Scientist: Ferrous iron transport protein A from Oscillatoriales presents an acid-rich stretch beside arginines and small hydrophobic patches. How can an antibody Fv suit such mixed chemistry?

The target: MNTNTYLRNLAVGCRGRVVGYEMVSGGYTGRLISMGLTPGTEFTLTRHMPLGGCVEIEVQGCNLSLRKHEADALCIEEVDEESTDIEFYN

The starting Fv: VH: QVQLVQSGAEVKKPGSSVKVSCKASGGTIRKMSISWVRQAPGQGLEWMGWIRAKFGRANYAQKFQGRVIITADESSNTAYMELNSLKSEDTAVYYCAKMPLVRGSDPDGISIRLIGIWGQGTMVTVSS VL: DIVLTQTPLSLPVSLGDQASISCRSSQSLLLSDGDSNLHWYLQKPGQSPKLLIYKASNRASGVPDRFSGSGSGTDFTLKISRVEAEDLGVYFCSQYLSVRSITFGAGTKLELK

A model of the two together, with the target as the first chain:
């Protein structure tokens, strides 16, 4: 079990799963639930929007746009571990 | 040290298909994302698509949607790009490249992707 | 799609000159953490492209310190403080904003006068 992670920590193309909601940001839980983002829901992060800190995710073929405060209220886990090795100039 | 070694040059007729291979060494393709980029003679770089081998799902540039198939085979540690309905405009060097994640440095940091190590390229010539 | 516009397209130099290459993005590449999603590659003659700079200003390991990147948002610059023969080739800027959009600038050819 990894430590808590948020959408801001995922790179474009990473897959994640909803595990819960940030307790101190509880004002957004109802909205996240109404959007279908409940524990166990899997998604793909598809875009980091340049302005406003919004993110776009794909859930079951549908695109959802989350504002920064909504995205920060969603606790997730990564469903994949990718290589982080960067090839160097030589 | 990760290396990507591509299949050899091909000469094709218009209307045919080509399938280029990209074999990884120094790492397991299951842990990689592989991008395909082409470069027509004397021209710039054009991104075609990428695949996360673990999930088998490819993402395609809109220009190539419907014409390109990107796949990966974990048992041979190899990614593939197949381009269908070839035209003379498809004459180019085709590259595969690994796309590493760059993690944010703190809990608030944004992780990104970039294109890292590239294969040596595969020349595909389409001529009548 | 995000368009990356490089200037100049050709940059003739003498060895030892300072060189400066510009990349302008049609949309901001600024991320909410203050970094910019803009990267630089060098393609030497007859070779595959190689990463030089990532996130606008970070040199990849092994890249000489005569290379520096700067800029944020929409306007970016790659500088070479003293051009060496091994620096000749075509320089590309690149961005990766979404799963369906990776774009490159048209390239800047650094060549001898």
């Amino acid at each position: 079990m990894n430590t808590n992670t948020y959408l801001r920590n995922l790179a474009v193309g990473c897959r994640g799963r909803v595990v819960g909601y940030e307790m101190v940001s509880g004002g957004y839980t109802g909205r996240l639930i109404s959007m279908g983002l409940t524990p166990g829901t899997e998604f793909t992060l598809t875009r980091h929007m340049p302005l406003g800190g919004c993110v776009e995710i794909e859930v079951q073929g549908c695109n959802l746009s989350l504002r920064k405060h909504e995205a920060d209220a969603l606790c997730i886990e990564e469903v994949d571990e990718e290589s982080t090795d960067i090839e160097f100039y030589n | 040290q990760v290396q990507l070694v591509q299949s050899g040059a091909e000469v094709k007729k218009p209307g045919s298909s080509v399938k280029v291979s990209c074999k990884a060494s120094g790492g397991t393709i299951r842990k990689m994302s592989i991008s395909w980029v082409r470069q027509a003679p004397g021209q710039g770089l054009e991104w075609m698509g990428w695949i996360r081998a673990k999930f088998g799902r490819a993402n395609y540039a809109q220009k190539f949607q419907g014409r390109v198939i990107i796949t990966a085979d974990e048992s041979s540690n190899t990614a593939y790009m197949e381009l269908n309905s070839l035209k003379s405009e498809d004459t180019a060097v085709y590259y595969c490249a690994k796309m590493p994640l760059v993690r944010g440095s703190d809990p608030d940091g944004i992780s990104i992707r970039l294109i890292g190590i590239w294969g040596q390229g595969t020349m595909v010539t389409v001529s009548s | 799609d995000i368009v990356l516009t490089q200037t100049p397209l050709s940059l003739p130099v003498s060895l030892g000159d300072q060189a400066s290459i510009s990349c302008r993005s049609s949309q901001s590449l600024l991320l909410s953490d203050g970094d910019s999603n803009l990267h630089w590659y060098l393609q030497k003659p007859g070779q595959s492209p190689k990463l030089l700079i990532y996130k606008a200003s970070n040199r990849a390991s092994g890249v000489p310190d005569r290379f520096s990147g700067s800029g944020s948002g929409t306007d970016f610059t790659l500088k070479i403080s003293r051009v060496e023969a091994e620096d000749l080739g075509v320089y590309f800027c690149s961005q990766y904003l979404s799963v369906r959009s990776i774009t490159f600038g048209a390239g800047t050819k650094l060549e001898l006068k």

Colleague: Every structure and binding outcome here is computed, not measured. Numbering is sequential along each chain, and each design is compared with the parent, the best so far.

Scientist: What does light-chain S98E do? The serine lies against target R47.

Colleague: Predicted affinity rises, and this becomes the parent. Glutamate stays against R47, probably offering favorable charge. Light-chain Q27 and S28 gain contacts with target R47 and P50, and light-chain R100 forms a salt bridge with target E58.

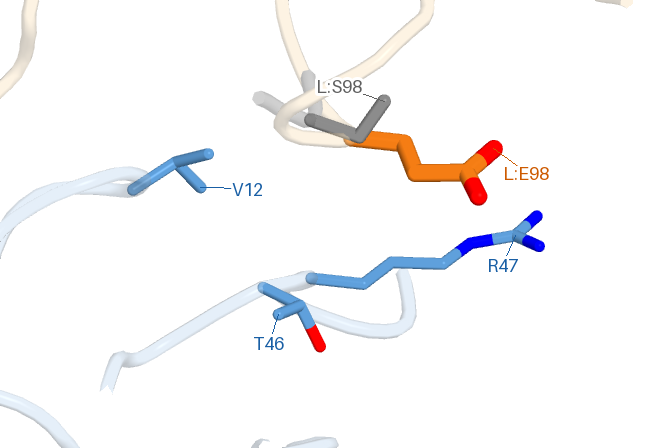
Light-chain S98E is shown with the old side chain gray, the new one orange, and target V12, T46 and R47 blue. These views use one predicted model apiece and draw its polar contacts as dashes; only those that persist from model to model count as bonds in the text.

Scientist: And heavy-chain D106T, where aspartate has no consistent target contact?

Colleague: Predicted affinity falls, so the parent stays. The threonine cannot be placed reliably, and contacts don't explain the loss.

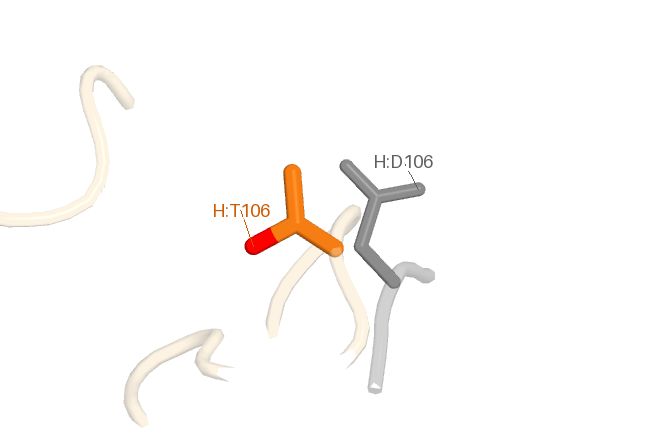
Heavy-chain D106T is overlaid on the parent's pose.

Scientist: What about heavy-chain P100L with light-chain S61I? The old residues graze target I86 and Y89, respectively.

Colleague: Predicted affinity rises, and both are carried forward. Leucine rests against target D85 and isoleucine against target F88. They may bury more surface, though neither can be credited alone.

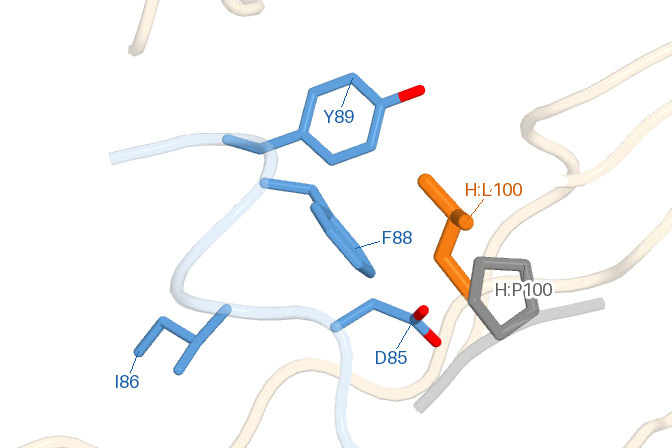
Heavy-chain P100L appears with target D85, I86, F88 and Y89.

Scientist: Take light-chain I61V and L97V. The isoleucine touches target F88, and the leucine shares a backbone hydrogen bond with target H48.

Colleague: Predicted affinity holds steady, and the parent stays. Light-chain V61 meets target E87, while light-chain V97 only skims the surface around target H48. Shorter hydrophobic side chains seem tolerated.

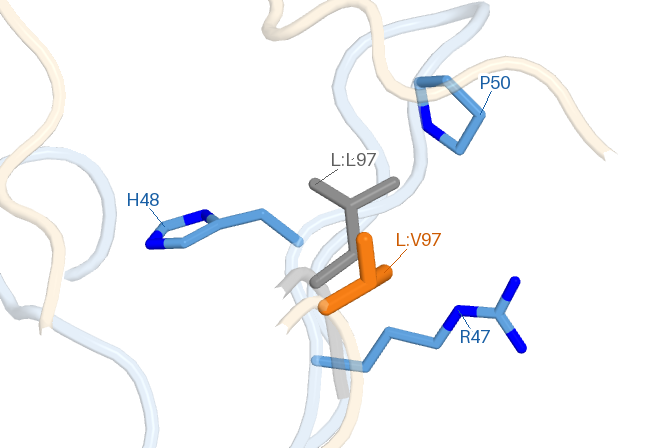
Light-chain L97V appears with target R47, H48 and P50.

Scientist: What happens with light-chain E98I, replacing the glutamate against target R47?

Colleague: Predicted affinity falls sharply, so glutamate remains. The isoleucine's placement is uncertain, but a branched hydrocarbon plausibly suits this charged neighborhood less than glutamate or serine does.

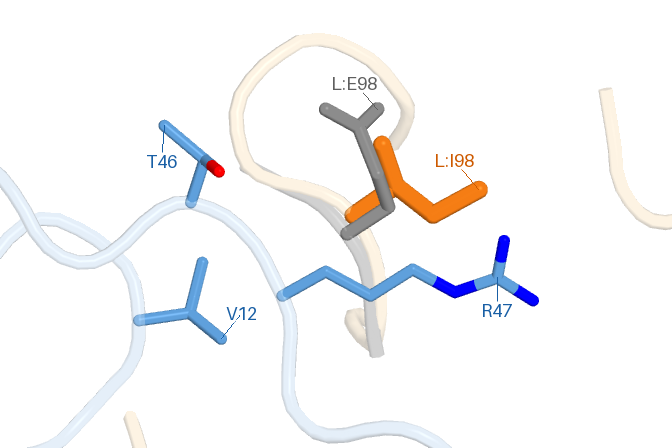
Light-chain E98I appears with target V12, T46 and R47.

Scientist: Consider heavy-chain R52I and F55Y. The arginine forms salt bridges with target D80 and E82, and the phenylalanine contacts target R15, V79 and D80.

Colleague: Predicted affinity falls, and neither is kept. Isoleucine makes only glancing contacts, and tyrosine retains just D80. Losing the salt bridges is the likely cost, even though heavy-chain R57 now pairs with target D80.

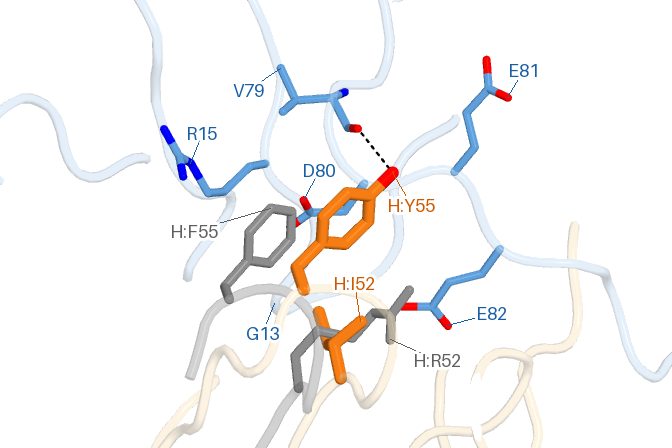
Heavy-chain R52I and F55Y appear with target R15, V79, D80 and E82.

Scientist: And heavy-chain F55Y alone, starting from those same ring contacts?

Colleague: Predicted affinity is essentially unchanged, so phenylalanine stays. Tyrosine lies against target R15 and D80 and hydrogen-bonds to the latter. That points to heavy-chain R52I as the previous design's problem.

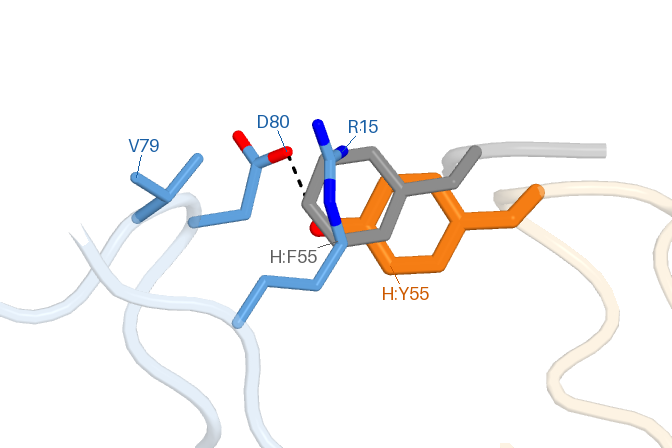
Heavy-chain F55Y appears with target R15, V79 and D80.

Scientist: What does light-chain E98S do at the contact with target R47?

Colleague: With serine back, predicted affinity falls, and the parent keeps glutamate. Serine still touches R47, but the bridge from light-chain R100 to target E58 disappears. Glutamate may therefore help position the loop as well as complement the local charge.

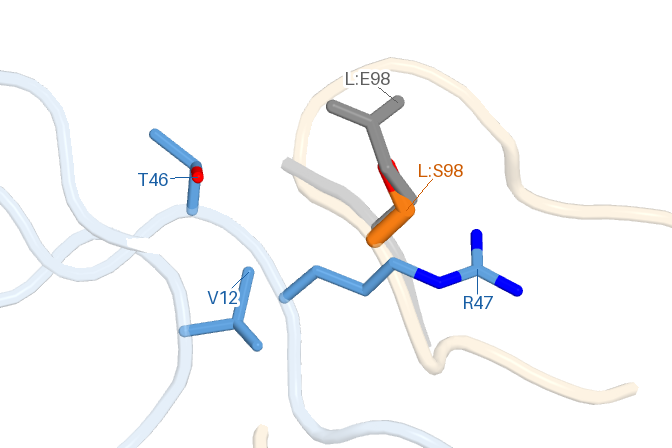
Light-chain E98S appears with target V12, T46 and R47.

Scientist: How about heavy-chain F55H and L100V? The ring meets target R15, V79 and D80, and the leucine meets target D85.

Colleague: Predicted affinity stays level, and neither is adopted. Histidine keeps only D80, while valine touches target D85 and F88. Both positions may be tolerant, or their effects may cancel.

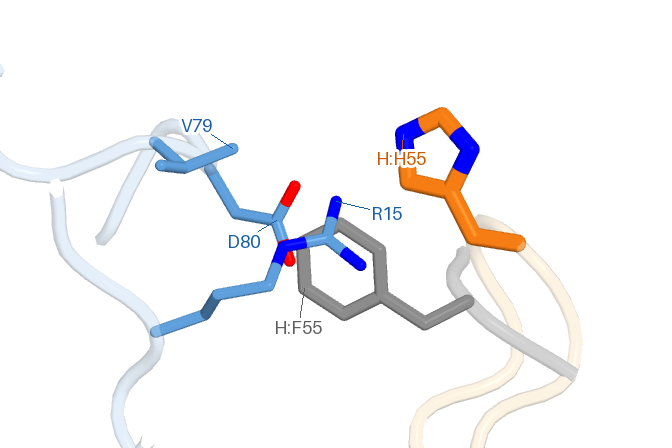
Heavy-chain F55H appears with target R15, V79 and D80.

Scientist: And heavy-chain P107G? The proline's backbone hydrogen-bonds to target N9.

Colleague: Predicted affinity hardly moves, so proline stays. Glycine merely brushes N9, suggesting that this particular bond is dispensable.

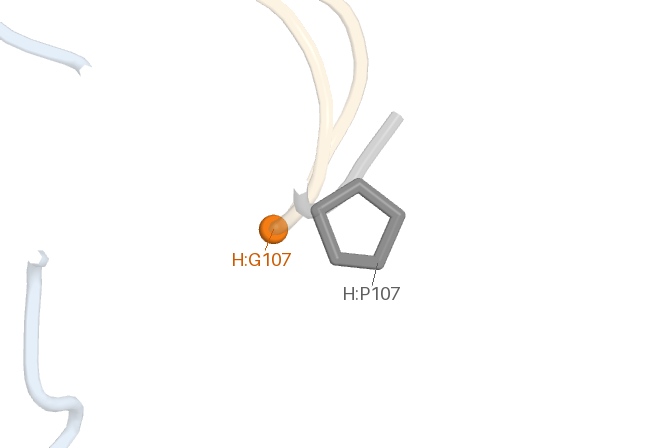
Heavy-chain P107G is shown close up.

Scientist: Consider heavy-chain L101I with S111D. The leucine touches target E82 and hydrogen-bonds through its backbone to target D85. The serine touches target A11 and bonds to target N9 through both backbone and hydroxyl.

Colleague: There is little change in predicted affinity, and the parent stands. Isoleucine keeps E82 but loses the D85 bonds, while aspartate keeps A11 and the backbone bond to N9. The contacts don't explain why the lost bonds cost so little.

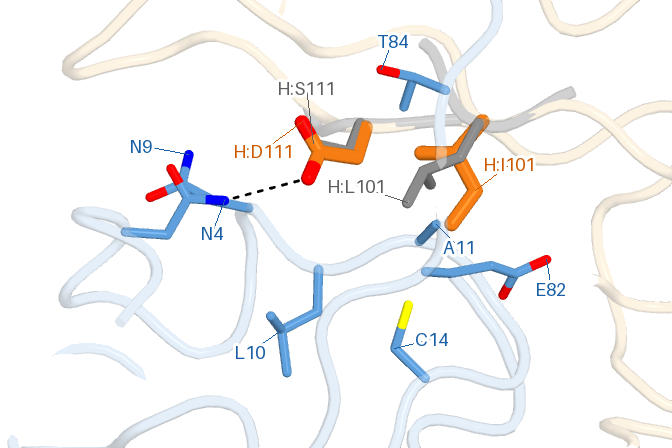
Heavy-chain L101I and S111D appear with target N9, A11, E82 and T84.

Scientist: What of heavy-chain G109S, where the glycine's backbone hydrogen-bonds to target N9?

Colleague: Predicted affinity rises, making this the parent. Serine makes the same bond, so contacts offer no explanation. It might restrain the loop, being less flexible than glycine.

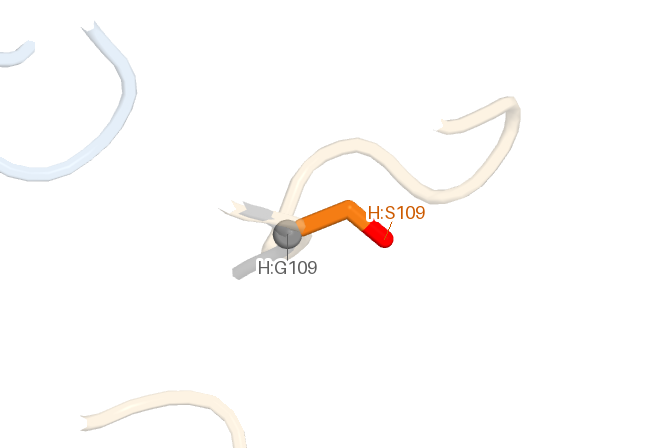
Heavy-chain G109S is shown close up.

Scientist: And heavy-chain S111L, replacing the serine that bonds to target N9 and touches target A11?

Colleague: Predicted affinity falls steeply, and serine stays. Leucine contacts target A11 and T84, and light-chain L51 reaches target F88. However, heavy-chain positions 109 and 111 lose their bonds to target N9, and heavy-chain R103 loses target E78 and T84. Since aspartate was tolerated in a paired design, hydrophobic bulk probably displaces the loop.

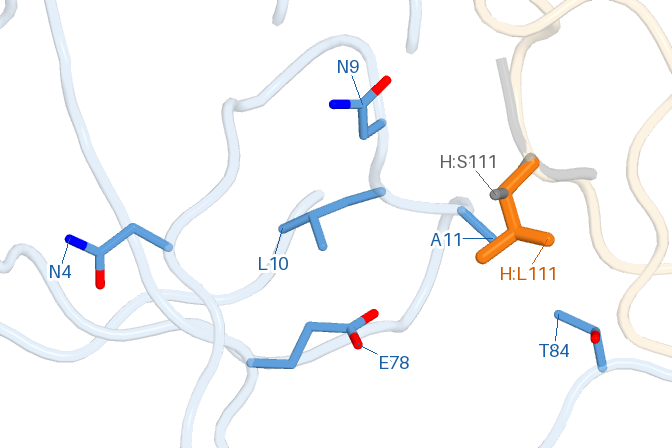
Heavy-chain S111L appears with target N9, A11, E78 and T84.

Scientist: What about heavy-chain I110T with light-chain I102Y? The first isoleucine rests against target H48, and the second has no lasting target contact.

Colleague: Predicted affinity rises, and both join the parent. Threonine keeps H48 and hydrogen-bonds to the backbone of target R8, while tyrosine finds no stable target partner. Heavy-chain K54 gains contact with target D80, and heavy-chain R103 bonds to the backbone of target E82, though heavy-chain S33 loses its E82 bond. Threonine's hydroxyl is a plausible cause, but tyrosine could contribute indirectly.

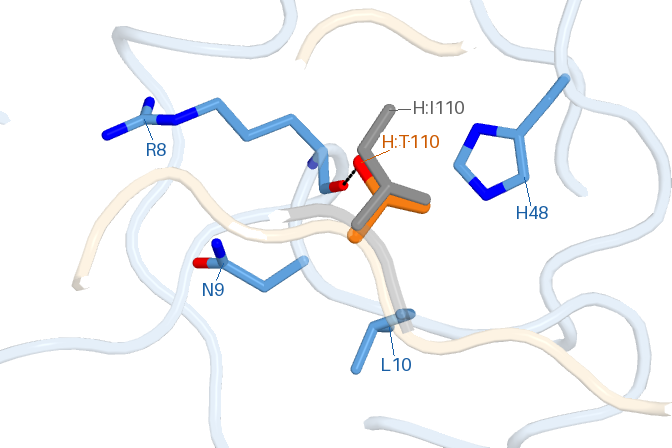
Heavy-chain I110T appears with target R8, N9, L10 and H48.

Scientist: Take heavy-chain R52S with light-chain V99S. The arginine bridges to target D80 and E82. The valine touches target V12 and T46, sharing a backbone bond with T46.

Colleague: Predicted affinity falls, and both are dropped. Heavy-chain S52 scarcely reaches target E82, and light-chain S99 holds target T46 but loses V12. Heavy-chain R103 gains a bond to target T84. Lost charge pairing, lost hydrophobic contact, or both could account for the fall.

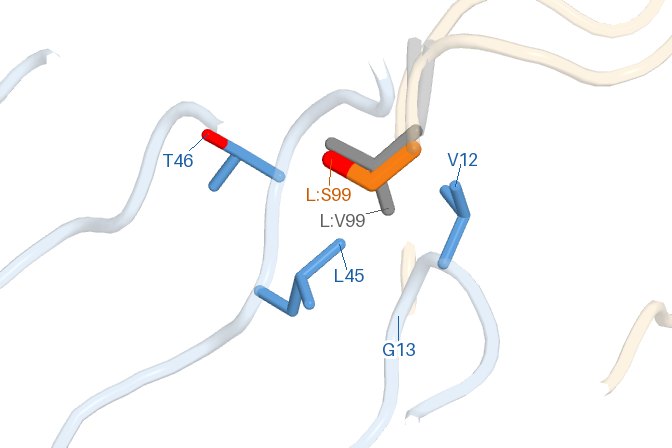
Light-chain V99S appears with target V12, G13, L45 and T46.

Scientist: Which design is best overall?

Colleague: The one carrying heavy-chain P100L, G109S and I110T with light-chain S61I, S98E and I102Y. Its predicted affinity rises far above the start's, and its interface is confidently modelled.

Its sequence: VH: QVQLVQSGAEVKKPGSSVKVSCKASGGTIRKMSISWVRQAPGQGLEWMGWIRAKFGRANYAQKFQGRVIITADESSNTAYMELNSLKSEDTAVYYCAKMLLVRGSDPDSTSIRLIGIWGQGTMVTVSS VL: DIVLTQTPLSLPVSLGDQASISCRSSQSLLLSDGDSNLHWYLQKPGQSPKLLIYKASNRAIGVPDRFSGSGSGTDFTLKISRVEAEDLGVYFCSQYLEVRSYTFGAGTKLELK

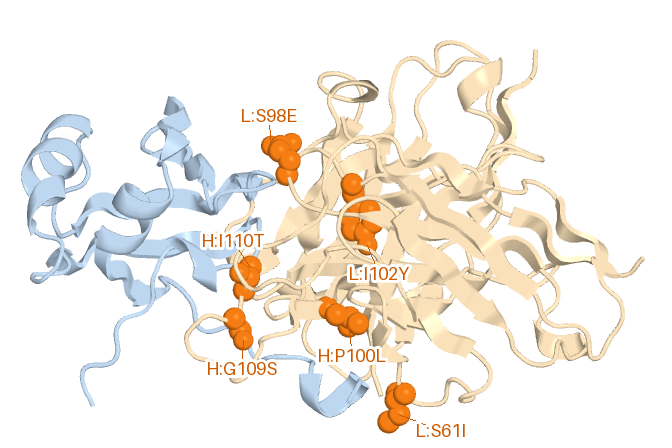
The final complex shows the target pale blue, the binder pale orange, and side chains differing from the start as orange spheres.

Scientist: So what does this target want from a binder?

Colleague: The predictions favor complementary charge. Heavy-chain R52 pairs with target D80 and E82, and heavy-chain K98, R103 and R113 pair with target D85, E78 and E82, though those three binder residues were never varied. Beside target R47, light-chain position 98 does best with glutamate.

They also favor compact polar residues at heavy-chain 109 to 111, hydrogen-bonding along target R8 and N9. Hydrophobic contacts complete the interface: light-chain V99 at target V12, heavy-chain L100 at target D85, and light-chain I61, which ends up against target Y89. Heavy-chain 55 appears to accept several aromatic rings.

The predictions argue against hydrophobic bulk at light-chain 98 or heavy-chain 111, and against removing the charge at heavy-chain 52. Heavy-chain D106 is also better kept than changed to threonine, even though it has no steady partner on the target.